Sequence changes in a minibinder against BLOC-1 subunit 7

The target is biogenesis of lysosome-related organelles complex 1 subunit 7, from Spizellomyces.

Target sequence: MSSPSTTPPVLLTPTLLPLLTHLDIQTLALRTTQSELYTEIEHLSAELQLLHATTTPPIDPQTLAASQNRLALLKKRITNMQGVLKGISDRVGRCENMLAGQTPR

Starting binder sequence: KEESKEELTFARELIELIRRLNRLLRRLANRVKKLGKIAAALAALVAAMASPSGPDGPSVEEVKEFIKEAKKELEEDEEEEEEEERRRRRRR

In silico complex, binder last:
């Protein structure tokens, strides 16, 4: 009775769940934006290839390769970020499960 | 010759688009990093609250302050992104 519970999870659940929900919403929004950017980068890579095929004289091969490499690096950065976002979502889900374990069933 | 001039202009615009994409992805990576830090700190807080040895866990006021700071950081990032998008569109 004299032991003040410093952080009883039940009392803090209504405060923590909105923050966890906010993180989920922002994570989903970032994944959606990144998927759109991934598609745009693939479109730019295809347009660059088309430009190369239709210009006279063709684009310098070193310039073409450097540009395609830059686009490939951007796609890889998106893939890496999506992996991090999945990790964030998994961590948030575990926190939600821990908080829900106080009121199971 | 006119097509050659037009093709050089398009190539420069394409290079500028790639540069803008790189800046946007760097900004998105910073947001992902901030979300990761907040999620990790929140997970540590939740674990401390649930710890069986937790008489040394954080107080209710410490938890509320952390939540307030985390919400403020999340809202500041959203406002910065919206303001920068408005500036880009107005520049045209």
């Amino acid at each position: 009775m004299s032991s003040p519970s410093t952080t009883p999870p039940v009392l803090l659940t209504p405060t923590l769940l909105p923050l966890l929900t906010h993180l989920d919403i922002q994570t989903l929004a970032l994944r959606t934006t990144q998927s759109e950017l991934y598609t745009e980068i693939e479109h730019l890579s295809a347009e660059l290839q088309l430009l190369h095929a239709t210009t006279t004289p063709p684009i310098d091969p070193q310039t073409l390769a450097a540009s395609q490499n830059r686009l490939a690096l951007l796609k890889k950065r998106i893939t890496n970020m999506q992996g991090v976002l999945k990790g964030i979502s998994d961590r948030v889900g575990r926190c939600e499960n821990m908080l829900a374990g106080q009121t199971p069933r | 010759k006119e097509e050659s001039k037009e093709e050089l202009t398009f190539a420069r615009e394409l290079i500028e688009l790639i540069r803008r994409l790189n800046r946007l992805l760097r900004r998105l990576a910073n947001r992902v990093k901030k979300l990761g830090k907040i999620a990790a700190a929140l997970a540590a807080l939740v674990a401390a609250m649930a710890s069986p040895s937790g008489p040394d866990g954080p107080s209710v006021e410490e938890v509320k302050e952390f939540i307030k700071e985390a919400k403020k950081e999340l809202e500041e990032d959203e406002e910065e992104e919206e303001e920068e998008e408005r500036r880009r569109r107005r520049r045209r």

All structures and mutational effects described here come from computational prediction, and none has been measured.

1. The first candidate combines L35V, G57A and K64E. L35, in the binder's first helix, lies against target Q26 and L30, while G57 (loop) and K64 (second helix) have no lasting target partners. It ranks level with the starting design, which remains the incumbent. V35 meets target I88 instead, and binder R31 gains a hydrogen bond to Q26, perhaps offsetting the lost packing.

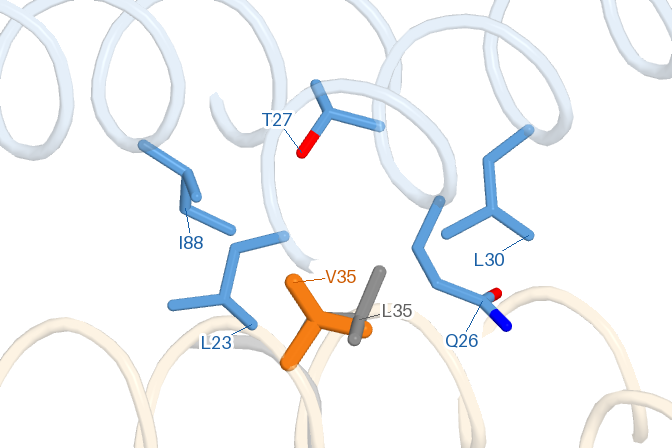
L35V near target Q26, L30 and I88, with the old side chain gray, the new one orange and target residues blue. Only one of the repeated predictions is pictured each time, with dashes for its possible hydrogen bonds; a bond that most other predictions lack is treated as absent in the text.

2. R31F replaces a first-helix arginine resting on target L30, and S59L alters a loop residue with no stable contact. The candidate ranks far lower and is dropped. No reliable complex is predicted, so contacts offer no explanation, and either mutation could be responsible.

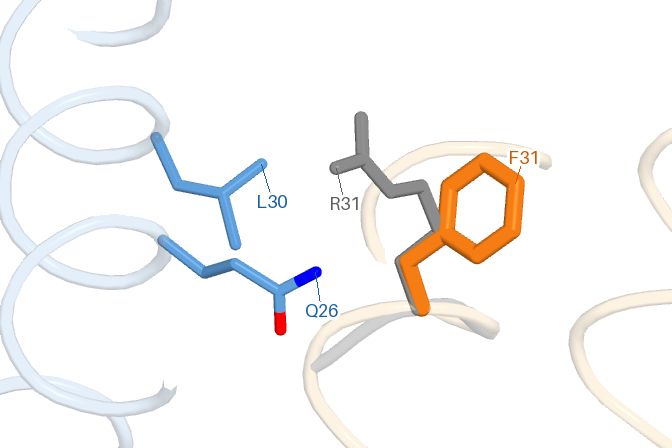
R31F beside target Q26 and L30.

3. I18V and M49Q change first-helix residues that touch target R70 and target P9, L12 and L16, respectively; I67V shortens a second-helix residue on T15. Predicted affinity is essentially unchanged, and the incumbent stays. V18 keeps R70, Q49 lies on P8 and L12, and V67 adds L19. Both valines preserve a branched hydrophobic shape, which may explain the tolerance.

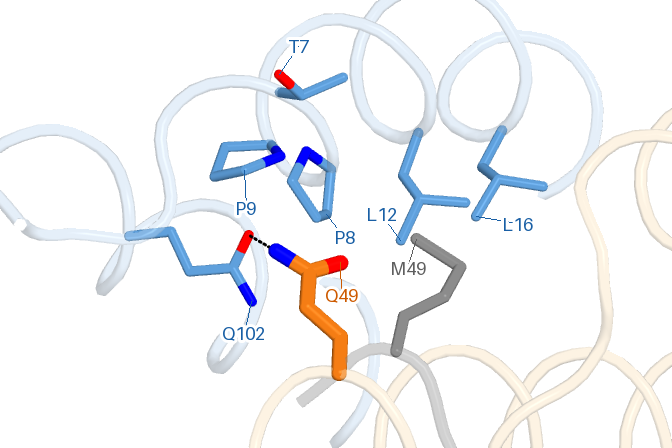
M49Q among target P8, P9, L12 and L16.

4. M49A alone truncates the methionine covering target P9, L12 and L16. The ranking holds steady, and the mutation is not kept. A49 only grazes P9 and L12, suggesting that the methionine's packing contributes little.

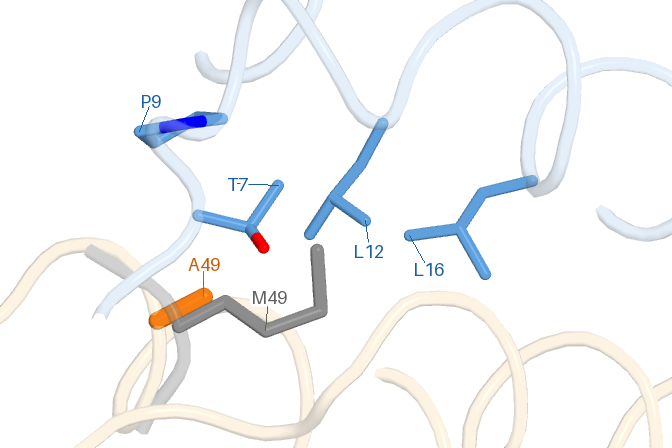
M49A facing target P9, L12 and L16.

5. L21I, L28I and V46F all fall in the first helix, where L21 contacts target I41 and L74, L28 contacts Q34 and M81, and V46 contacts C95 and M98. The candidate ties with the incumbent and is set aside. Both isoleucines retain their partners, I21 adding L37. F46 reaches L16 and L99, but binder L42 loses L20 and M49 loses L16, so the ring may merely redistribute packing.

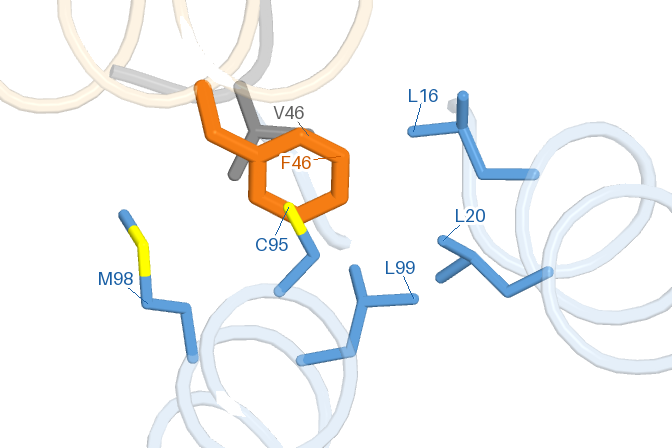
V46F with target L16, C95, M98 and L99.

6. L14H puts a polar ring where a first-helix leucine meets target L48. It is expected to enhance affinity and is carried forward. H14 keeps L48 and both touches and hydrogen-bonds to target S67, while binder V46 picks up L99. Histidine may suit this mix of polar and nonpolar neighbors, though the hydrogen bond need not be the cause.

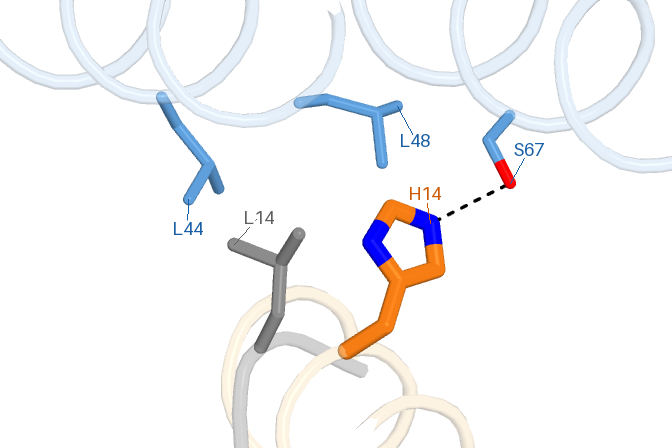
L14H near target L44, L48 and S67.

7. E7M and A39L alter first-helix residues with only glancing contacts: E7 to target P57, and A39 to L23, I88, R91 and V92. A large reduction in affinity is predicted, and neither is retained. The complex is too uncertain to interpret. Leucine may overfill the enclosed space around position 39, but E7M cannot be excluded.

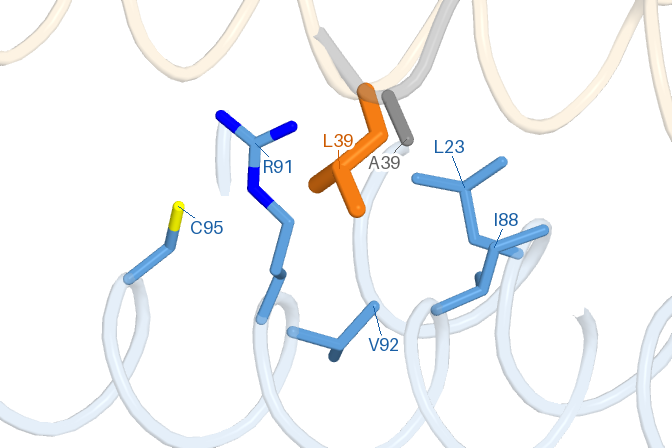
A39L amid target L23, I88, R91 and V92.

8. A40K lengthens a first-helix residue that just brushes target R91. The candidate ranks neither higher nor lower, leaving the incumbent in place. K40 lies along R91, where any benefit from packing may be canceled by the proximity of like charges.

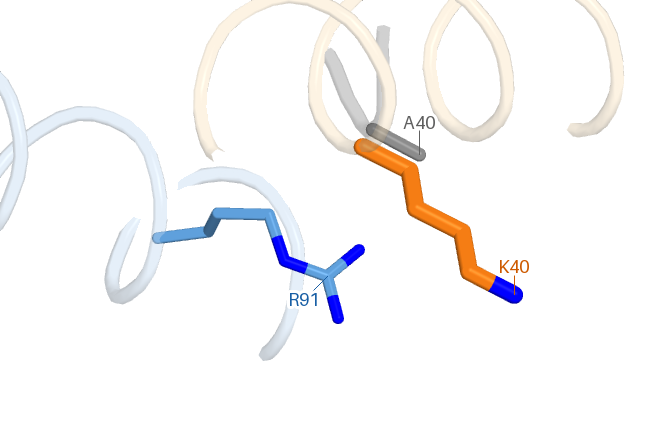
A40K next to target R91.

9. L25V shortens a mid-helix residue on target L74 and I78, and A50L enlarges one late in the same helix that skims Q102. This pair ranks higher and becomes the incumbent. V25 adds R77, and L50 settles against M98 and Q102. Binder I18 also gains L44 and S67, and L21 gains E40. The valine may allow a closer approach while the leucine extends coverage, but their contributions are not separated.

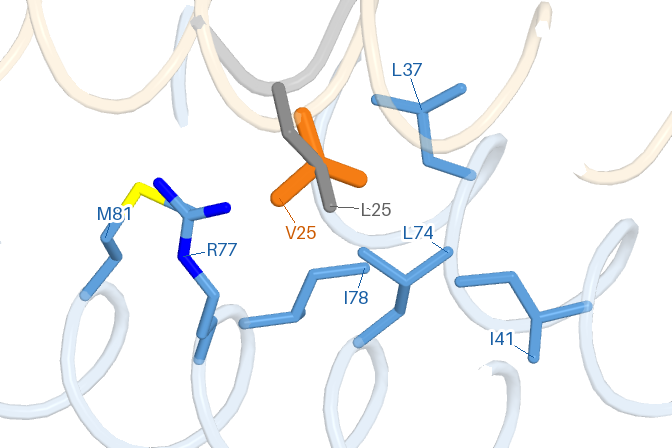
L25V facing target L74, R77 and I78.

10. The candidate carries F10Y, G36L and A70M. In the first helix, F10 rests on target L51 and G36 sits lightly against I88 and R91; in the second, A70 meets L19. Affinity is expected to fall, so the incumbent stands. Y10 keeps L51, and L36 and binder A39 engage I88, with L36 also reaching V84. However, binder L35 loses T27 and I88, and M70 hardly meets L19. Added bulk at 36 or 70 plausibly displaces existing packing.

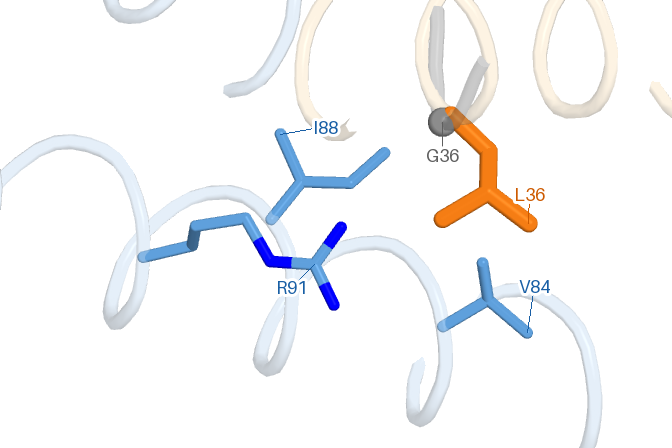
G36L near target V84, I88 and R91.

11. H14L reverts the histidine, which now touches target L44 and L48 and hydrogen-bonds to E47; V60E places a charge on a second-helix residue contacting T7 and L12. No clear difference in rank results, and H14 and V60 stay. L14 covers L44, L48 and S67, E60 keeps L12, and the salt bridge from binder R20 to target E40 disappears. The histidine's advantage may therefore depend on context, or be masked by V60E.

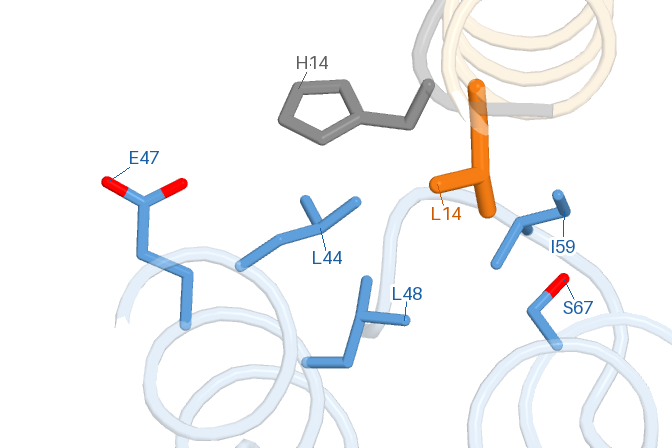
H14L with target L44, E47, L48 and S67.

12. K1R changes the binder's N-terminus, which has no stable partner, while A43M and M49S change first-helix residues on target R91 and on P9, L12 and L16, respectively. The candidate ranks lower and is discarded. M43 spreads across R91, R94, C95 and M98, S49 retains only L12, and binder L35 loses L30. Since alanine and glutamine were tolerated at 49, crowding by M43 is the likelier, though unproven, cause.

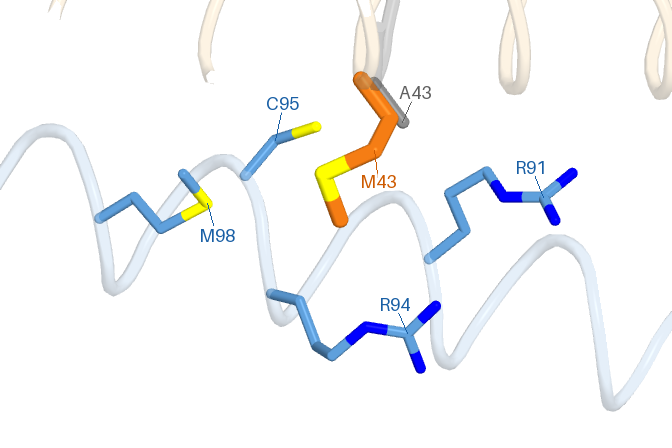
A43M against target R91, R94, C95 and M98.

13. L42F and V60Y introduce aromatics where the first helix meets target L19 and L20 and the second meets T7 and L12. Expected affinity stays about the same, and neither mutation is adopted. F42 adds L16, L23 and C95, and Y60 reaches T15 and forms a backbone hydrogen bond with T7. Meanwhile binder I18, L35 and V46 lose L44, L23 and C95, respectively, which may balance the gains.

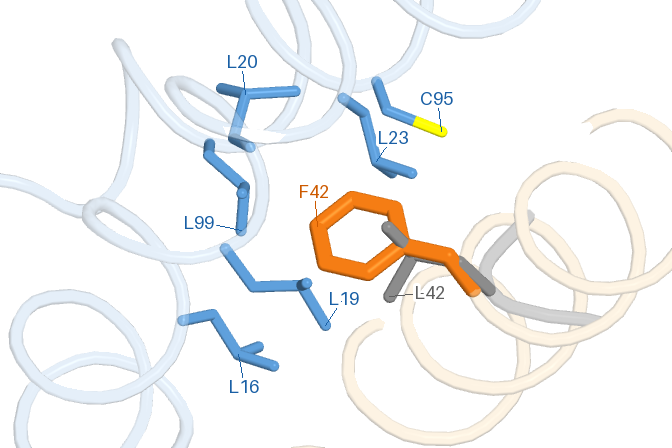
L42F among target L16, L19, L20, L23 and C95.

14. I38L alters a first-helix contact with target L23, S59A changes the non-contacting loop serine, and I67M replaces a second-helix residue on T15, L16 and L19. Together they are expected to reduce affinity and are not kept. L38 holds L23, but M67 only skirts L19. Binder V63, A70 and L74 lose L12, L19 and H22, although K71 gains H22. Unbranched methionine may seat the second helix less well than isoleucine or valine.

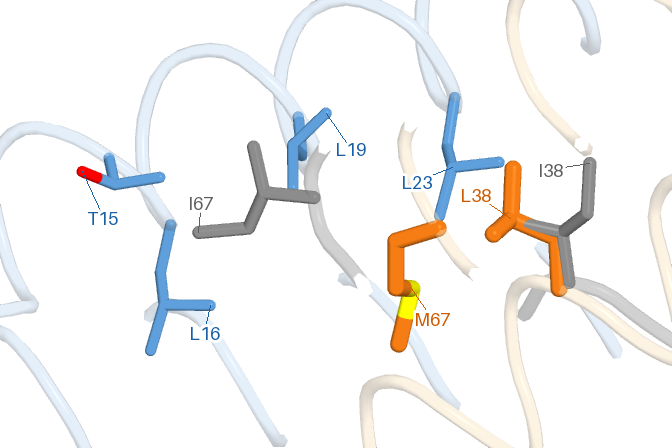
I67M and I38L along target T15, L16, L19 and L23.

15. E3H modifies the start of the first helix, where E3 has no persistent target contact. The rank is unaffected and the incumbent remains. H3 likewise finds no partner, consistent with a position outside the interface.

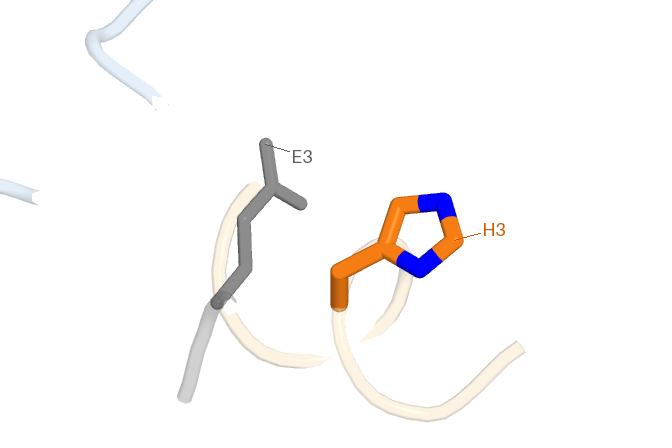
E3H, with the old binder laid onto the new pose and no target residue close enough to draw.

16. E7Q neutralizes a residue on target T55, and L42A truncates one on L19 and L20, both in the first helix. The candidate ranks alongside the incumbent without replacing it. Q7 keeps T55 and hydrogen-bonds to the backbone of target P57, whereas A42 scarcely reaches L20. Either the new bond compensates or the leucine's bulk is dispensable.

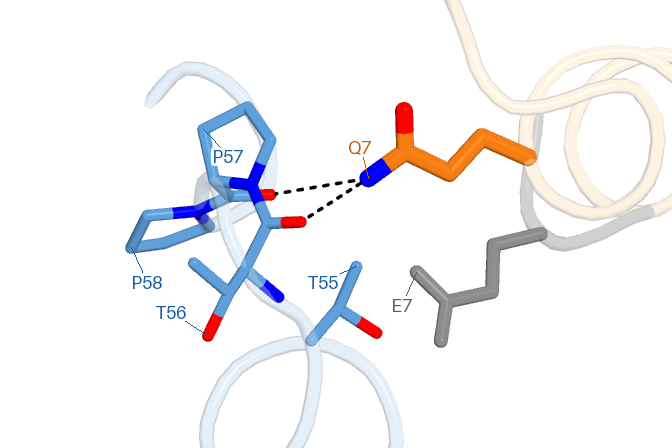
E7Q beside target T55, T56, P57 and P58.

17. I18L changes a first-helix residue on target L44, S67, R70 and L71. In the second helix, I67V shortens the residue on T15, L16 and L19, and D77N neutralizes one lacking a stable partner. The candidate ranks higher, and all three are kept. L18 retains only R70 and L71, and V67 only T15. N77 hydrogen-bonds to target Q26, as does binder L74 through a backbone interaction. Binder E81 hydrogen-bonds to T33 and R88 forms a salt bridge with E36, while the H14–E47 and E78–Q26 bonds lapse. Better polar anchoring of the second helix is a plausible cause, though no mutation is isolated.

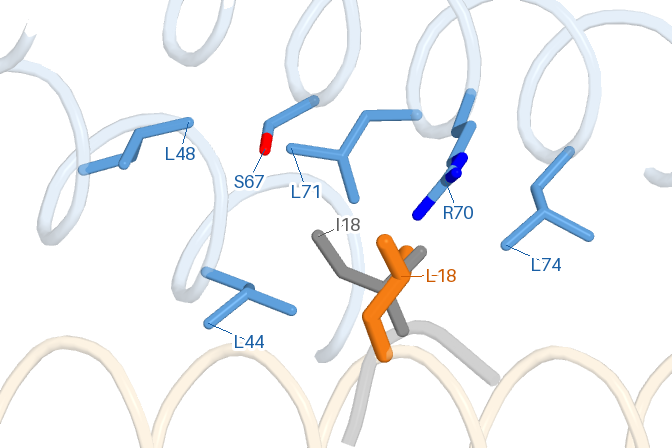
I18L near target L44, S67, R70 and L71.

This last candidate is the best overall. It carries L14H, I18L, L25V, A50L, I67V and D77N, ranks far higher than the starting design, and has a confidently predicted interface.

Final binder sequence: KEESKEELTFAREHIELLRRLNRLVRRLANRVKKLGKIAAALAALVAAMLSPSGPDGPSVEEVKEFVKEAKKELEENEEEEEEEERRRRRRR

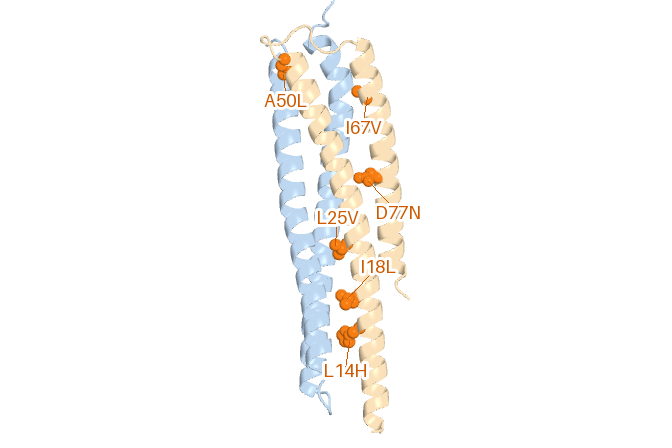
The final complex, with the target pale blue, the binder pale orange and side chains that differ from the start as orange spheres.

The predictions favor a long, largely aliphatic face on the binder's first helix. Binder L17, L21, L24, V25, L28 and V32 cover target L37, I41, L44, L74, I78, M81 and L85. Binder L35, I38, V46 and L50 continue the strip over target L23, I88, C95 and M98. Medium-sized hydrophobic side chains suit this face, and aromatics at 42 or 46 bring no evident gain. Histidine is modestly favored at 14, while 49 and probably 42 tolerate truncation.

On the second helix, the predictions favor compact nonpolar residues at 63, 67 and 70, facing target L12, T15 and L19, followed by polar partners: N77 for Q26, E78 for H22, E81 for T33 and R88 for E36. The main thing to avoid is bulk at the small binder positions 36, 39, 43 and 70. R31F, S59L and I67M also warrant caution, although each of these warnings rests on candidates with several mutations.